Engineer: Which surface of the target does this minibinder cover? The target is an MGT family glycosyltransferase from Edaphobacter lichenicola, possibly just one domain of it.

Target sequence: MGTLVNGLDHAYKAILEAAEKLQEVQLVLSVGLSINPDDLRPTPPDAIIVRTAPQLQLLKRAALCITHAGLNTTLEALAQGVPMVAVPIGYDQPGVAARIEYHRVGRSLEIAALTGENMLEAIREVLKNWSYRARARYFQKVIKRTRGLEVAADRIEEAFKTGTIFPPI

Starting binder: SLFDILFKIAKDFYNRTKSKGYKSMDEFFNAFIDFFFDNYDVDKLKSDDEVIKTLEKVKKEFYEEIWKKNQ

Analyst: It covers a mostly helical stretch where Trp130, Ala134 and Tyr138 lie among arginines and lysines, using its second and third helices and the loop between them. Residues numbered above 100 are the target's here, and the rest are the binder's. All structures and effects on binding are computed predictions, presumably sensible guesses but not measurements. Each mutant is made from, and compared with, the best design so far, called the template.

Engineer: The binder's loop residue Val42 only grazes Tyr138. What does V42I do?

Analyst: It is predicted to be neutral, so the template stays. The larger isoleucine rests against Tyr138 and Lys141, but the added contact brings no evident advantage.

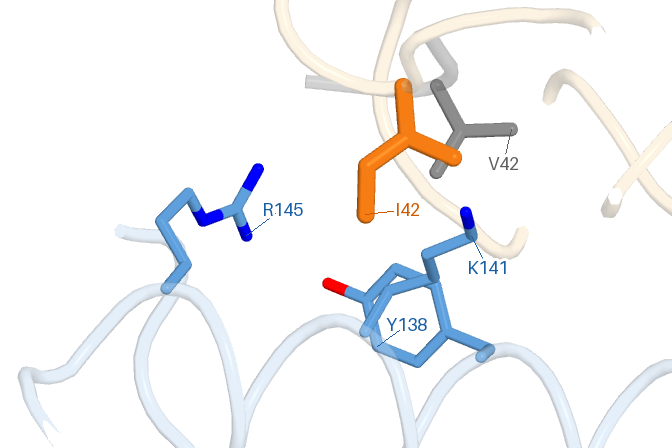
V42I beside Tyr138, Lys141 and Arg145, with the old side chain gray, the new one orange and the target's residues blue. Here and below, any dashes link polar atoms that lie close in one sampled model; a bond that most other predictions lack is treated as absent in the text.

Engineer: Phe29 in helix 2 lies against Trp130, and Ile52 in helix 3 touches Trp130, Ala134 and Arg135. How does F29W/I52K fare?

Analyst: It scores below the template and cannot be placed reliably on the target. Lysine may put a charge in a nonpolar spot beside Arg135, or tryptophan may crowd Trp130; the two effects cannot be separated.

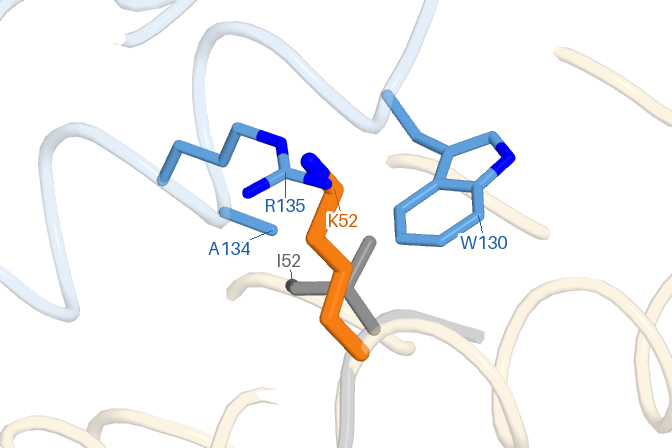
I52K laid onto the template's pose, with Trp130, Ala134 and Arg135.

Engineer: What about N30Q/D43E? Asn30 in helix 2 touches Trp130, while Asp43 in the loop forms a salt bridge with Arg145.

Analyst: Predicted affinity is higher, and this mutant becomes the template. Gln30 hydrogen-bonds to the backbone of Leu127, and Glu43 lies along Tyr138, Lys141 and Val142. Each side chain gains a methylene, so extra reach plausibly helps, though neither can take the credit alone.

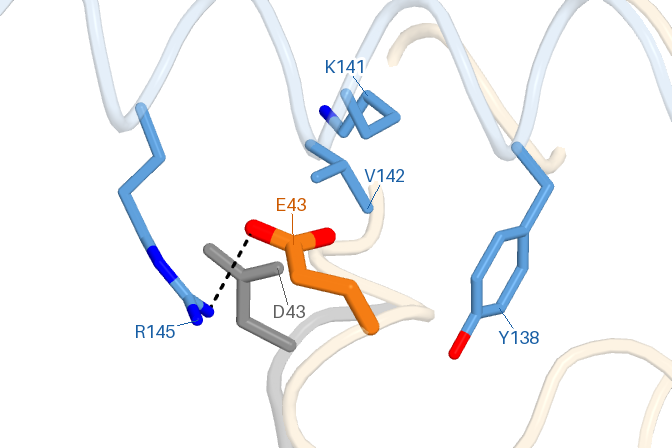
D43E with Tyr138, Lys141, Val142 and Arg145.

Engineer: Q30Y/D34Y replaces that glutamine at Leu127, along with Asp34, which pairs with Arg133 and Arg137 from helix 2. What happens?

Analyst: This is a far poorer predicted binder, with no dependable binding mode. Losing the acid between the arginines may be costly, and the bulky rings may not fit.

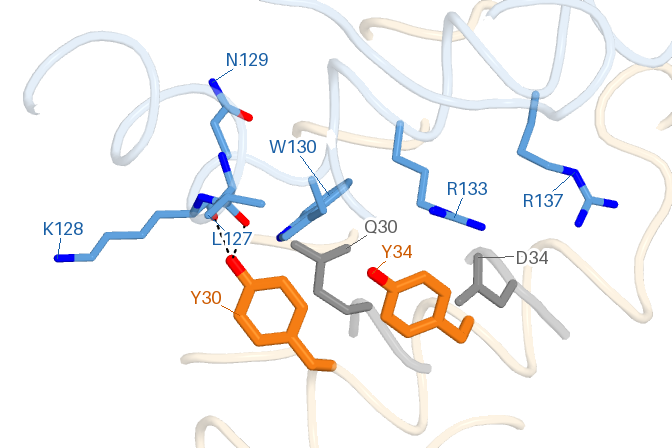
Q30Y/D34Y near Leu127, Trp130, Arg133 and Arg137.

Engineer: And F29V/I52Y, at the Phe29 and Ile52 contacts with Trp130?

Analyst: It is expected to reduce affinity greatly, and the binder's placement becomes uncertain. Valine may cover too little of Trp130, while tyrosine may be too large for the space over Ala134.

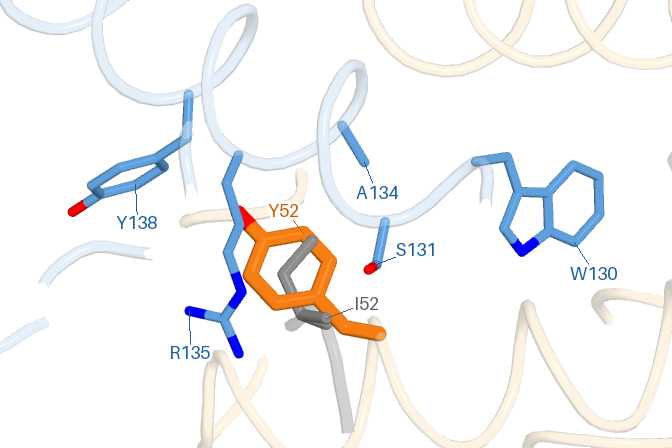
I52Y with Trp130, Ala134, Arg135 and Tyr138.

Engineer: Phe37 in helix 2 sits against Ala134, Arg137 and Tyr138, and its backbone hydrogen-bonds to Lys141. What comes of F37Y/I52T?

Analyst: The pair is predicted to be strongly deleterious, and no trustworthy complex emerges. Both substitutions bring a hydroxyl to the nonpolar area around Ala134, where burying it without a partner would probably be unfavorable.

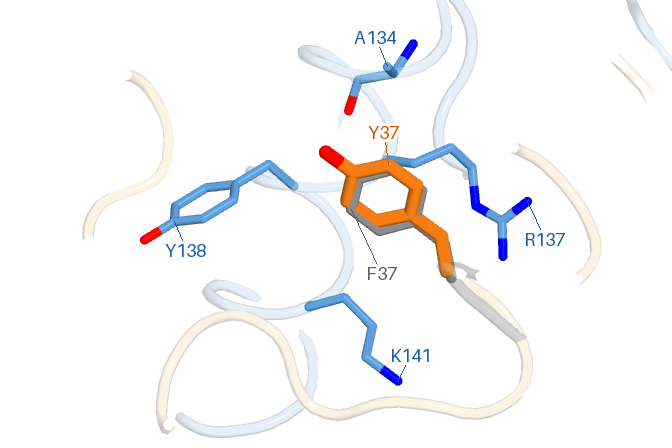
F37Y overlaid on the template's pose, with Ala134, Arg137, Tyr138 and Lys141.

Engineer: Suppose only Ile52 changes, in its seat on Trp130, Ala134 and Arg135. How does I52S do?

Analyst: It scores far below the template, without a reliable pose. This isolates position 52, where a small, polar serine presumably leaves the hydrophobic surface unfilled.

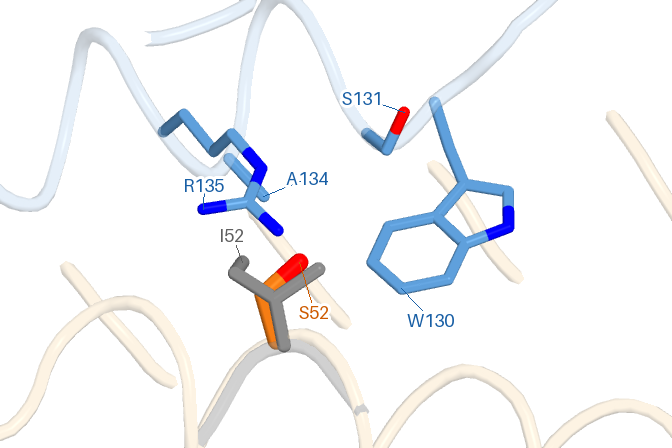
I52S placed on the template's pose, with Trp130, Ser131, Ala134 and Arg135.

Engineer: And I52L, which offers the same target residues an isomer of isoleucine?

Analyst: Predicted affinity is again much lower, and the binding mode is unresolved. Leucine keeps the size and hydrophobicity but branches one carbon farther out, which suggests that this site selects for shape as well.

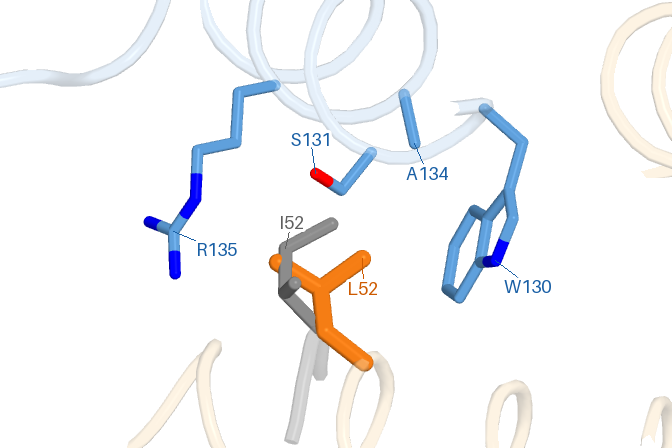
I52L beside Trp130, Ser131, Ala134 and Arg135.

Engineer: In the template, Asp48 of helix 3 forms a salt bridge with Arg135 and touches Tyr138. What does D48W give?

Analyst: A much poorer predicted binder, with no convincing position on the target. The acid is gone, and the rigid indole may be too bulky to settle between Arg135 and Tyr138.

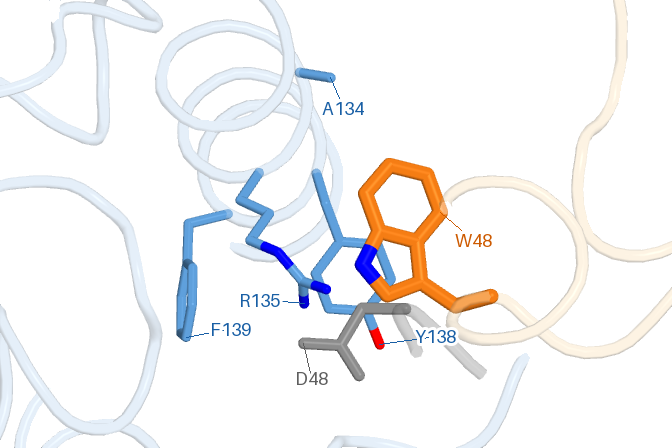
D48W with Ala134, Arg135, Tyr138 and Phe139.

Engineer: Gln30 bonds to the Leu127 backbone, and Asp38 in helix 2 pairs with Arg137. How about Q30E/D38E?

Analyst: That mutant scores far below the template, and its contacts are too uncertain to read. Glutamate cannot donate a hydrogen bond to a backbone carbonyl as glutamine can, and a longer acid at 38 may meet Arg137 badly. Either could be responsible.

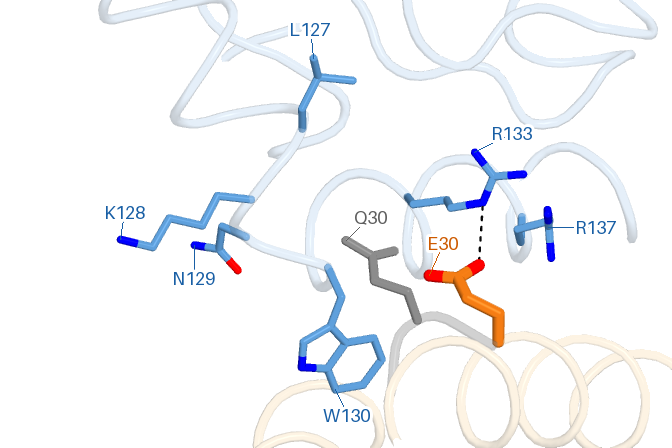
Q30E near Leu127, Lys128, Trp130 and Arg133.

Engineer: Glu43 lies along Tyr138, Lys141 and Val142, and Asp49 in helix 3 pairs with Arg135. What is the effect of E43W/D49W?

Analyst: It is expected to reduce affinity sharply, leaving no well-defined pose. Trading acids for large rings probably suits this positively charged surface poorly.

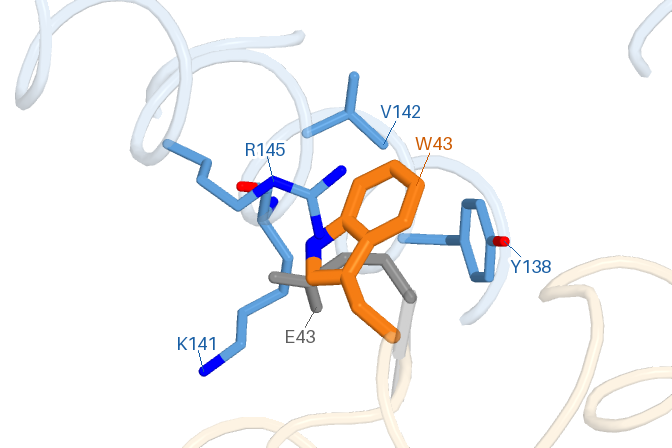
E43W laid onto the template's pose, with Tyr138, Lys141, Val142 and Arg145.

Engineer: What if Asp49, the partner of Arg135, changes alone through D49E?

Analyst: Predicted affinity is about the same, and the template keeps Asp49. Glutamate preserves the salt bridge, so either length of acid seems to serve.

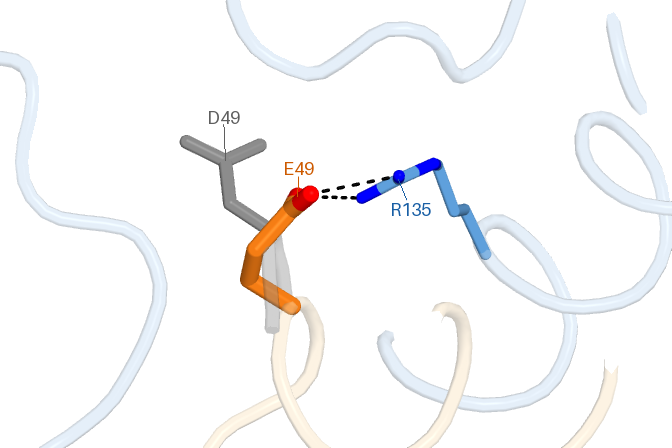
D49E next to Arg135.

Engineer: Back at Asp48, with its contacts to Arg135 and Tyr138, how does D48L compare?

Analyst: It is predicted to be beneficial and is carried forward. Leu48 gives up the salt bridge but stays against Tyr138. Elsewhere, Asp34 gains packing with Arg137 and Glu43 a hydrogen bond to Tyr138, while the links from Gln30 to Leu127, Phe37 to Arg137 and Asp41 to Lys141 drop out. A medium-sized hydrophobe probably suits the tyrosine ring, and since the charge is dispensable, tryptophan's trouble looks like size or shape.

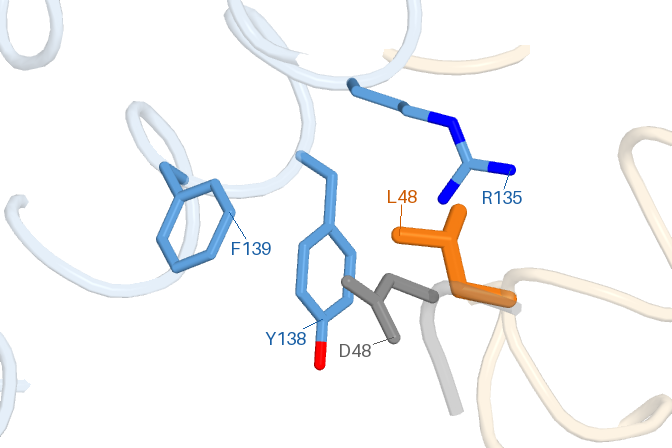
D48L with Arg135, Tyr138 and Phe139.

Engineer: Glu43 now touches and hydrogen-bonds to Tyr138 and pairs with Arg145, while Glu56 in helix 3 leans on Trp130. What does E43Q/E56D do?

Analyst: It scores level with the template and is not kept. Gln43 retains the Tyr138 contacts without the salt bridge, and the shorter Asp56 hardly reaches Trp130. Val42 settles against Tyr138, and the backbone hydrogen bond to Lys141 shifts from Tyr40 to Asp38. The lost contacts may be minor, or offset by the gains.

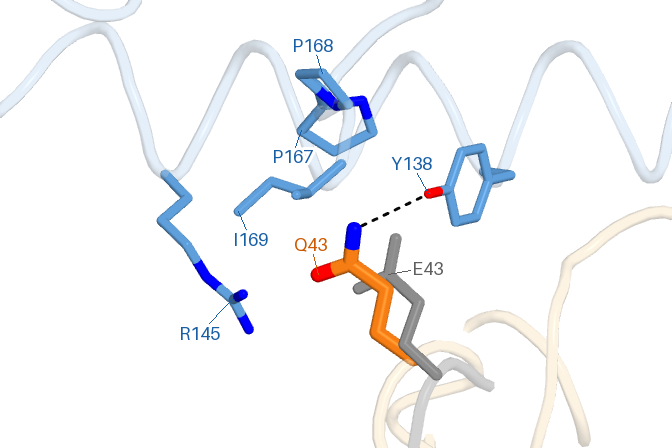
E43Q with Tyr138, Arg145, Pro167, Pro168 and Ile169.

Engineer: Lys46, in the loop, has no persistent contact with the target in this template. What about K46F?

Analyst: Predicted affinity is far lower. Phe46 finds no lasting contact either. Glu43 loses its hydrogen bond to Tyr138, and both Asp41 and Glu43 gain salt bridges with Lys141. These shifts do not explain so large a drop.

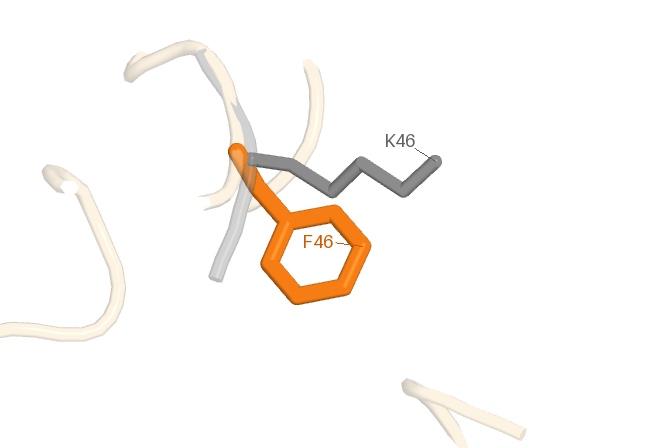
K46F, with no target residue near enough to draw.

Engineer: L6I/K46F pairs that substitution with one at Leu6 in helix 1, which, like Lys46, has no stable target contact. What is the result?

Analyst: Together they are expected to enhance affinity, and both enter the template. Ile6 stays off the interface, but the Phe46 backbone hydrogen-bonds to Tyr138. Gln30 bonds to the backbones of Leu127 and Lys128, and Phe37 returns to Arg137. Asp34 loses its packing there, and the hydrogen bonds from Tyr40 to Lys141 and Glu43 to Tyr138 disappear.

Since K46F alone scores so poorly, L6I makes the difference in this setting, perhaps by adjusting how the binder's helices fit together. Its effect without Phe46 is unknown.

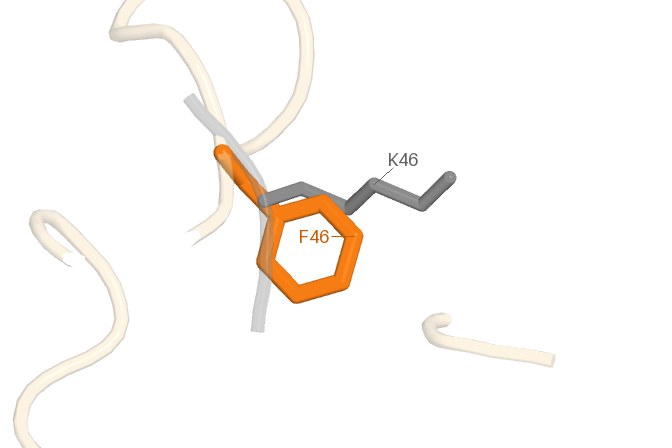
K46F with the old binder laid onto the new pose and no target residue within drawing range.

Engineer: Asp38 still forms its salt bridge with Arg137. How does D38N fare?

Analyst: It is predicted to be deleterious, so Asp38 stays. Asparagine makes only a hydrogen bond to Arg137, and the contacts of Gln30 with Lys128 and Val51 with Tyr138 are lost. Because the shape is nearly unchanged, the negative charge is probably what matters.

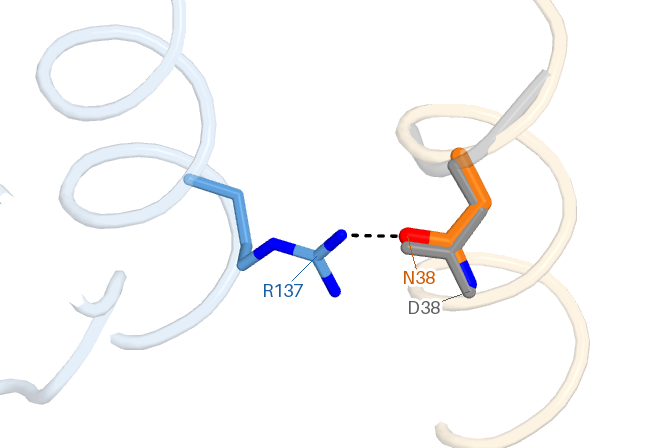
D38N beside Arg137.

Engineer: Phe36 in helix 2 makes no consistent contact with the target. What follows from F36L?

Analyst: The mutant is a better predicted binder and becomes the template. Leu36 does not engage the target either, though Asp41 gains a salt bridge with Arg145 and Gln30 loses its bond to Lys128. An indirect effect through the binder's own packing is plausible, but the contacts do not establish it.

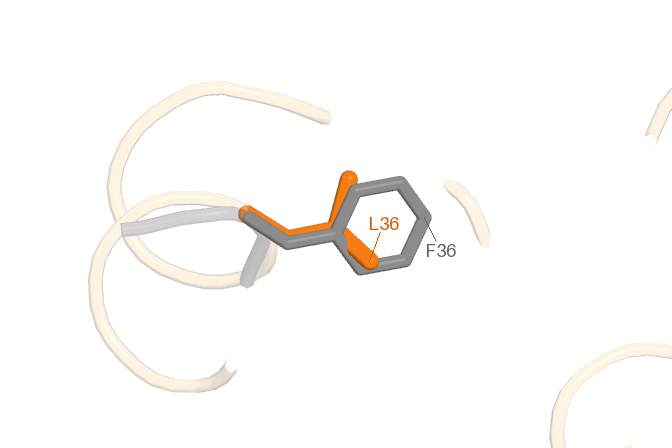
F36L, with no target residue close enough to show.

Engineer: Which design comes out best overall?

Analyst: That one, carrying L6I/N30Q/F36L/D43E/K46F/D48L. It scores far above the starting design, and its interface is predicted with confidence.

Final binder: SLFDIIFKIAKDFYNRTKSKGYKSMDEFFQAFIDFLFDNYDVEKLFSLDEVIKTLEKVKKEFYEEIWKKNQ

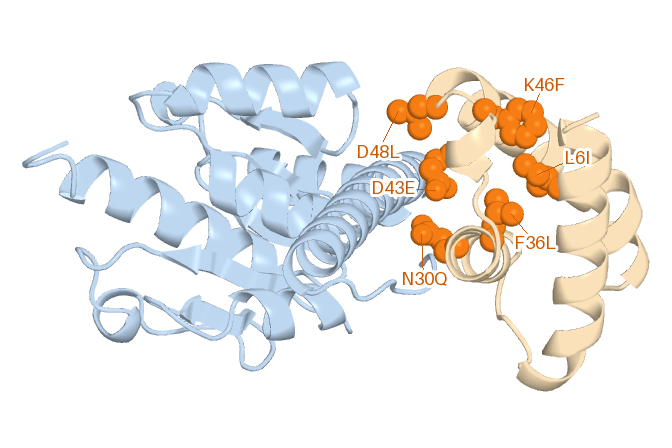
The whole final complex, with the target pale blue, the binder pale orange and the side chains that differ from the start as orange spheres.

Engineer: So what does this target want from a binder?

Analyst: The predictions favor a closely fitted nonpolar center over the target's Trp130, Ala134 and Tyr138. The binder's Phe29, Ile33, Ile52 and Leu55 gather around the tryptophan, while Phe37, Leu48 and Val51 meet the tyrosine. Position 52 prefers isoleucine even to leucine, and position 48 prefers leucine to aspartate or tryptophan.

Around that center, they favor acids facing the target's basic residues: Asp34 at Arg133 and Arg137, Asp38 at Arg137, and Asp41 and Glu43 toward Lys141 and Arg145. The case for charge is clearest at 38, whereas 43 appears to tolerate glutamine. At the edge, Gln30 supplies an amide that reaches the Leu127 backbone.

They argue against polar side chains in the center and bulky aromatics in place of the surrounding acids, although much of that evidence comes from paired substitutions. Positions off the interface, such as 6 and 36, also deserve attention, and phenylalanine at 46 is favored only alongside Ile6.